Biochemist: The target is a DUF192 domain-containing protein from Acidithiobacillus: MGLWREDERILQLFVAETWWSRARGLLGRPHLASDQGLWIAPCASVHGLGMSYPIDVVFLDAAQRIRRCARLQPWGMALCRDAAITIEIAAGACHRLALEPGQHLRRGPL

The starting design is a 77-residue minibinder: EKISLEEAAKKLAEKYPDFEVKFIFIFNPKDGYYSDGEGEVDLSNLEDPYITDDVLMLGFKRDDGNYAIIALRKKKN

What does the site look like?

Structural biologist: The target offers W19, W20, R22, A23 and R24 in helices, S45, H47 and M77 in strands, and loop residues including L27, P42 to A44, L49 and W75. All structures and binding outcomes here are computed, not measured. The starting binder, our first template, has no reliable pose on the target.

Biochemist: Is F23K/G32E/A71E/L72M in the binder expected to increase affinity?

Structural biologist: No, a decrease is expected. Neither template nor mutant docks convincingly, so contacts can't explain it. Three new charges in the binder's strands could be costly, but no single mutation can be blamed.

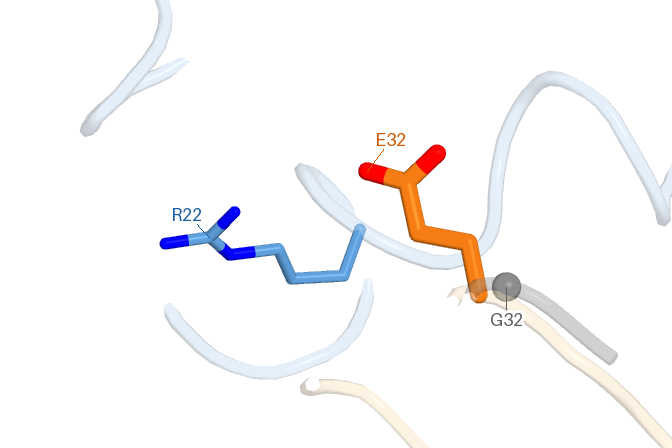
G32E near target R22, with the old binder laid onto the new pose; old side chains are gray, new ones orange and target residues blue. Here and below, any dashes link polar atoms that lie close in one sampled model; a bond that most other predictions lack is treated as absent in the text.

Biochemist: Would F23Y make it bind any differently?

Structural biologist: Essentially no differently, by prediction. The first strand keeps its aromatic ring and gains a hydroxyl, and the pose stays uncertain.

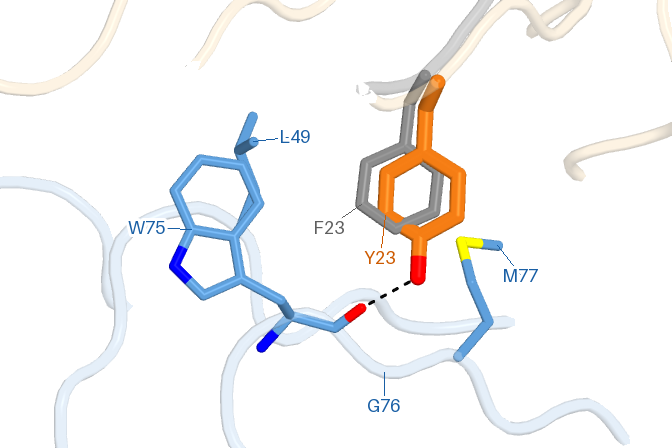
F23Y with target L49, W75, G76 and M77.

Biochemist: Is the F25H mutant predicted to be worse at binding?

Structural biologist: No, it is better, and becomes the template. The binder now has a credible pose, though H25 itself makes no consistent target contact. A smaller, more polar ring may let the first strand settle, but the contacts don't establish that.

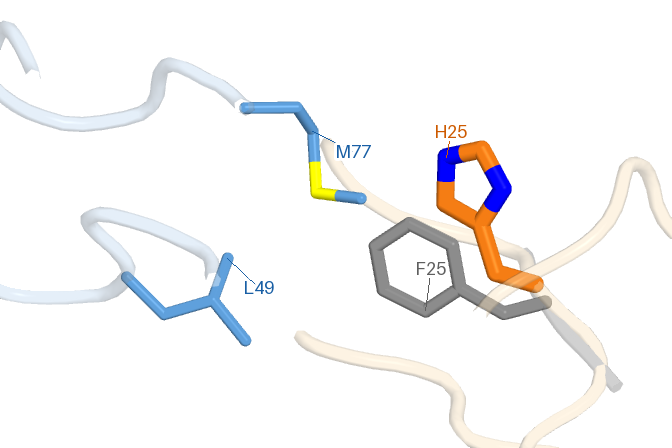
F25H with target L49 and M77.

Biochemist: I only have budget for mutants predicted to improve binding. Does R73K qualify?

Structural biologist: It doesn't; predicted binding is flat, so R73 stays. From the fifth strand, both residues lie against target W75. Either long, positively charged side chain seems to suit that indole.

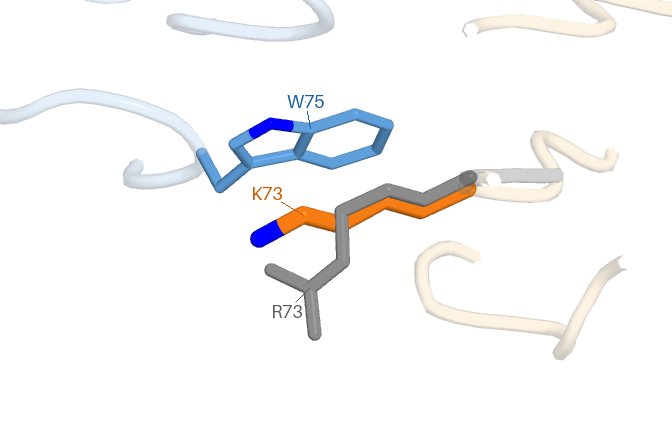
R73K with target W75.

Biochemist: What's the verdict on F23S/G32P/Y33V/M57L?

Structural biologist: Unfavourable, with much weaker predicted binding and no dependable pose. In the template, F23 rests on target H47, L49 and M77, while M57, on the fourth strand, covers target A23, R24, L27 and L49. On the second strand, Y33 touches target A44 and G32 hydrogen-bonds to it, backbone to backbone. Serine gives up a large hydrophobic surface and proline lacks a backbone NH, so there are several plausible culprits.

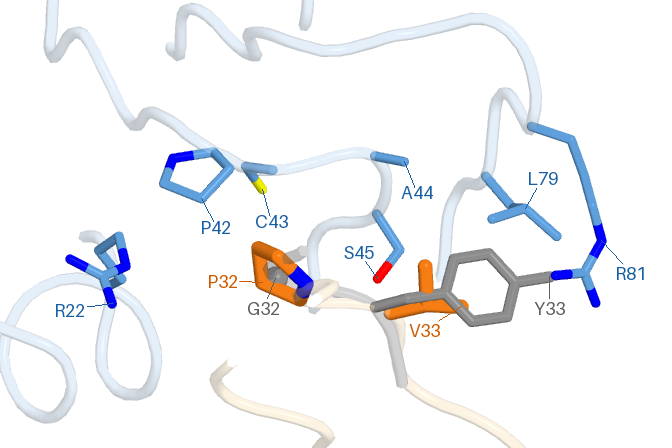
G32P and Y33V with target R22, P42 to S45, L79 and R81.

Biochemist: Does G32D alone compromise recognition?

Structural biologist: Yes, recognition is predicted to suffer. The binder no longer settles into a pose, and the backbone bond to target A44 goes with it. I infer that the two chains run too close here to welcome a side chain.

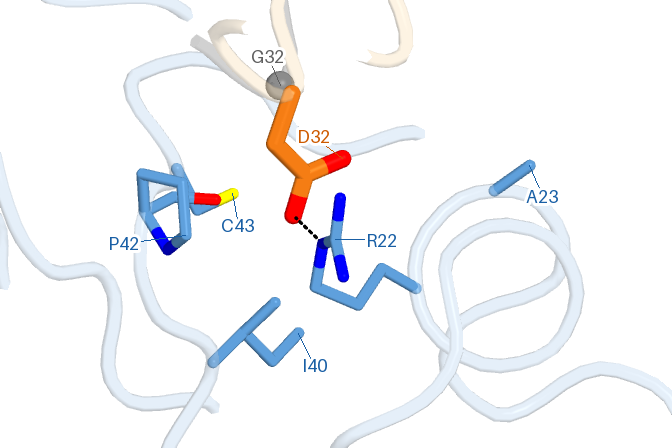
G32D with target R22, A23, P42 and C43.

Biochemist: Is Y33F expected to raise affinity?

Structural biologist: No change is expected, and it isn't kept. The ring still meets target A44 and now also reaches target R81. The hydroxyl appears dispensable.

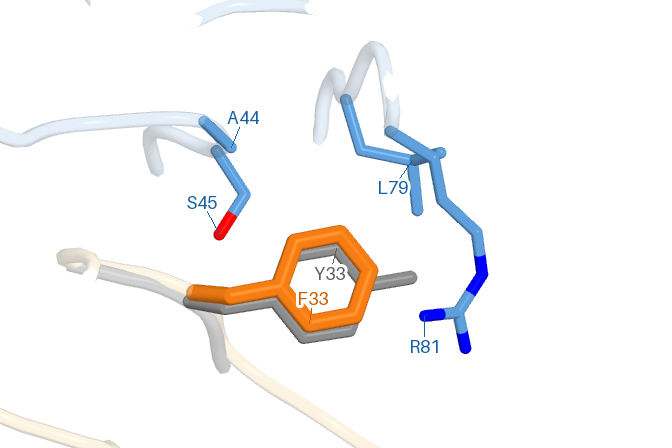
Y33F with target A44, S45, L79 and R81.

Biochemist: Would D31N/L72R bind any differently from the template?

Structural biologist: Yes, more weakly in the prediction, with no trustworthy pose. The template's D31, in a loop, makes a backbone hydrogen bond with target C43, and L72 only grazes target W75. Asparagine could make that same bond, so an arginine disturbing the fifth strand is a possibility, but the two aren't separated.

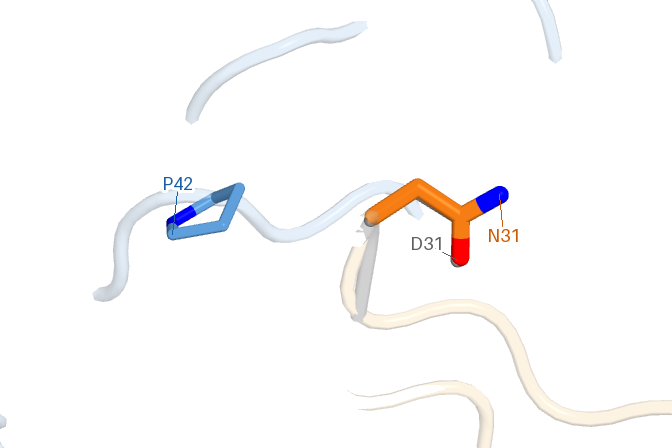
D31N with target P42.

Biochemist: Is the F27Y mutant a worse binder in the model?

Structural biologist: No, it is far better, and is the new template. Both rings sit against W19 and A23 of the target helix. Elsewhere, binder Y34 gains a hydrogen bond to target H47, while D31 loses its backbone bond to target C43. The added hydroxyl may shift how the binder sits, but it has no evident partner, and the contacts don't explain so large a gain.

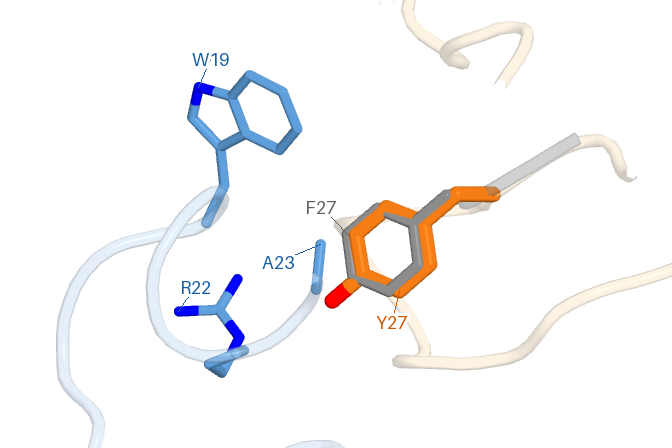
F27Y with target W19, R22 and A23.

Biochemist: Does G32W earn a place in my budget?

Structural biologist: It doesn't; predicted binding falls sharply, and the pose dissolves. In this template, G32 pairs with the backbone of both target A44 and S45. Every replacement so far, charged, cyclic or aromatic, appears in a poorer mutant, which suggests that glycine's small size or backbone freedom matters.

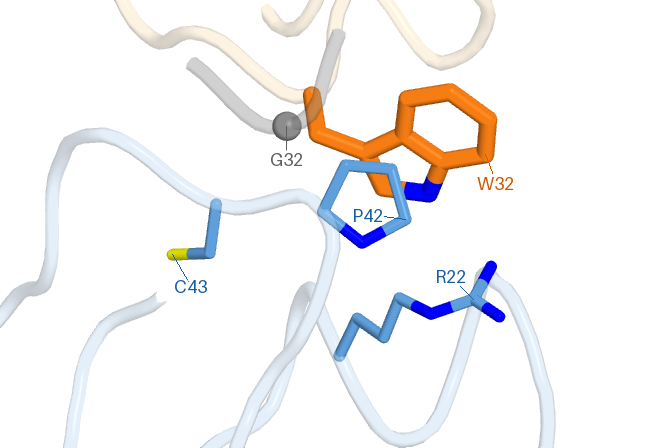
G32W with target R22, P42 and C43.

Biochemist: What's the verdict on H25F/D31T/Y50V/D53K?

Structural biologist: Strongly unfavourable, with far weaker computed binding. H25, which now rests on target M77, gives way to a phenylalanine that only brushes it. On the third strand, Y50 covers target R24, L27 and G28, whereas valine meets W20, R24 and L27. Position 31 stays marginal and 53 stays clear of the target.

The binder gains contacts with target W20, but F23 leaves target M77, Y34 loses its bond to target H47, and G32 trades its backbone pairing with target S45 for a different hydrogen bond. The sheet seems to shift. Reversing the helpful F25H is a suspect, though not isolated here.

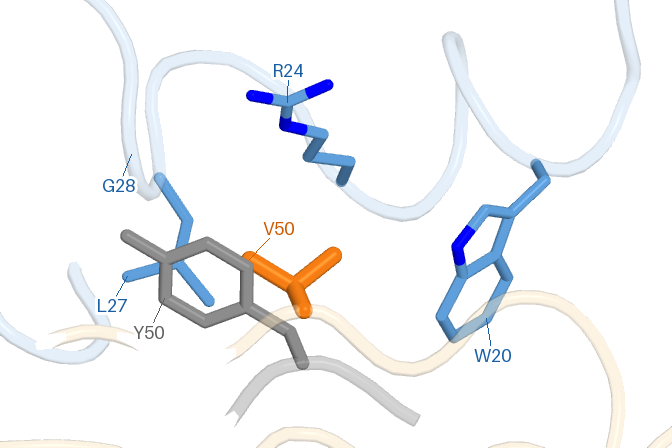
Y50V with target W20, R24, L27 and G28.

Biochemist: Does D48E compromise recognition?

Structural biologist: No, predicted recognition is unaffected, and D48 stays. That third-strand aspartate lies against target W20 and has a backbone-mediated hydrogen bond with target R24, while glutamate holds no lasting contact. The bond from Y34 to target H47 also goes, so none of these looks essential.

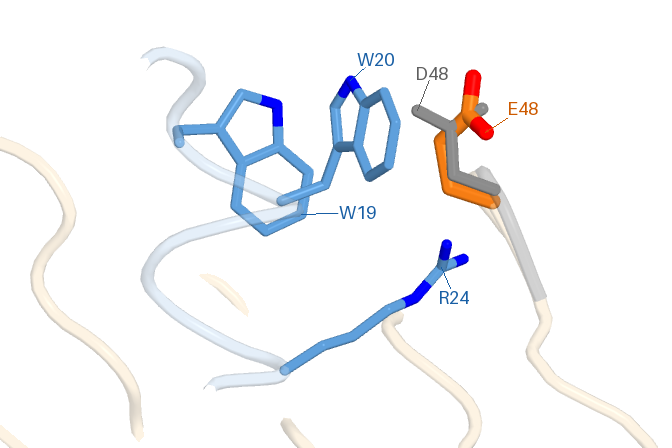
D48E with target W19, W20 and R24.

Biochemist: Should we expect higher affinity from K30R?

Structural biologist: No change is expected, so the template stands. Both basic residues merely skim target P42 from their loop. Y34 again loses its bond to target H47 at no apparent cost.

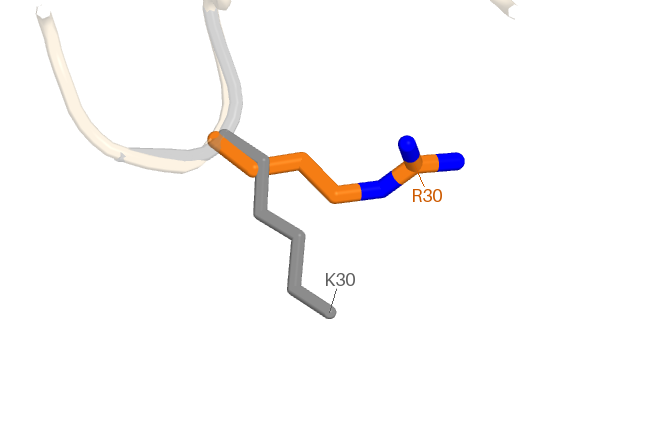
K30R, with no target residue close enough to be drawn.

Biochemist: Would Y27S alter binding?

Structural biologist: Yes, it is modelled to bind much more weakly, with no convincing pose. Serine keeps a hydroxyl but cannot fill the ring's place against target W19 and A23. Since tyrosine beats both phenylalanine and serine, the position seems to want the ring and its hydroxyl together.

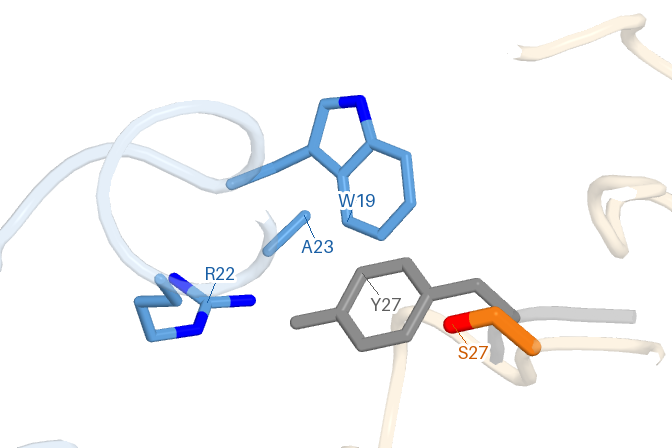
Y27S with target W19, R22 and A23.

Biochemist: Is the D31V/Y33K/P49E/R73K mutant predicted to bind worse?

Structural biologist: No, it is better, and all four mutations carry forward. Position 31 still grazes target P42 to A44. Position 33 still grazes target A44 and S45, adding R81. Position 49 moves its light touch from target R24 to W20, and 73 stays on target W75.

Elsewhere, binder D48 picks up target W19 and M57 picks up target W20, while backbone-mediated bonds from P29 to target R22 and from D48 to target R24 disappear. Removing a proline from the third strand might help it meet the tryptophans, but no mutation can claim the credit, and R73K alone is neutral on an earlier template.

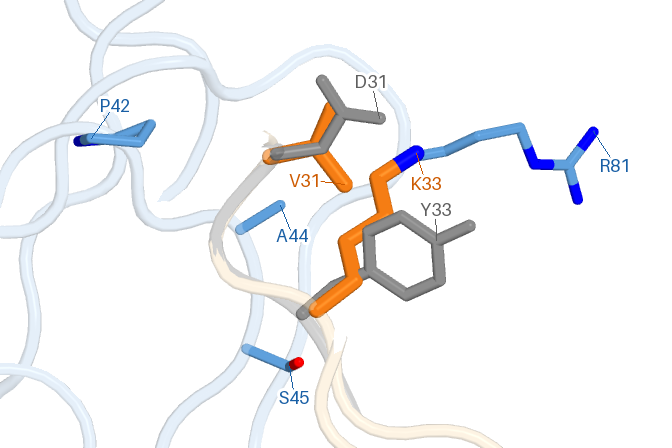
D31V and Y33K with target P42, A44, S45 and R81.

Biochemist: Does Y34F/G59A qualify for my budget?

Structural biologist: It qualifies; predicted binding goes up, and it becomes the template. On the second strand, F34 gives up tyrosine's hydrogen bonds to target H47 and the backbone of target A23. It keeps the backbone bond with target S45 and the packing against S45, H47 and M77, and now packs against A23 too. On the fourth strand, A59 puts a methyl on target W20, which glycine scarcely reaches. Closer nonpolar packing may outweigh the lost bonds, though either mutation could be responsible.

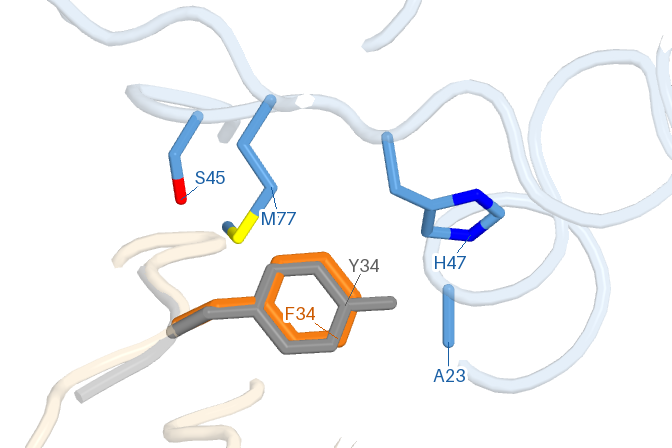
Y34F with target A23, S45, H47 and M77.

Biochemist: Which design comes out best overall?

Structural biologist: That one, carrying F25H/F27Y/D31V/Y33K/Y34F/P49E/G59A/R73K. It has a confident modelled interface and far better predicted binding than the start: EKISLEEAAKKLAEKYPDFEVKFIHIYNPKVGKFSDGEGEVDLSNLEDEYITDDVLMLAFKRDDGNYAIIALKKKKN

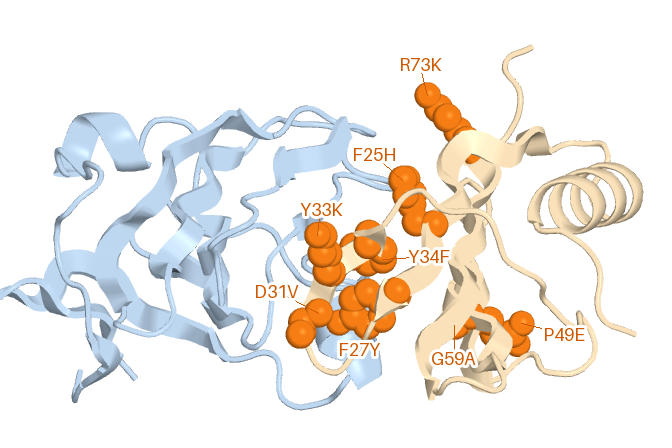
The final complex, with the target pale blue, the binder pale orange and side chains that differ from the start as orange spheres.

Biochemist: So what does this target want from a binder?

Structural biologist: The predictions favor a sheet that presents aromatic and nonpolar side chains while pairing its backbone with target A44 and S45. The clearest preferences are glycine at binder position 32 for that pairing, tyrosine at 27 against target W19 and A23, and histidine over phenylalanine at 25, beside target M77.

The remaining positions are less well isolated. Binder F23 and F34 supply rings around target H47 and M77, M57 bridges the target helix and L49, A71 also meets target L49, and Y50 covers target R24 to G28. The target's tryptophans are all engaged: W19 by binder Y27, D48 and Y67, W20 by D48, M57 and A59, and W75 by K22, V55 and K73, where arginine also serves.

The predictions argue against replacing G32 or shrinking Y27, and suggest caution about changing several core packing residues at once. Conservative swaps at 30, 33, 48 and 73 bring no predicted gain alone, and the hydrogen bond to target H47 does not seem worth protecting.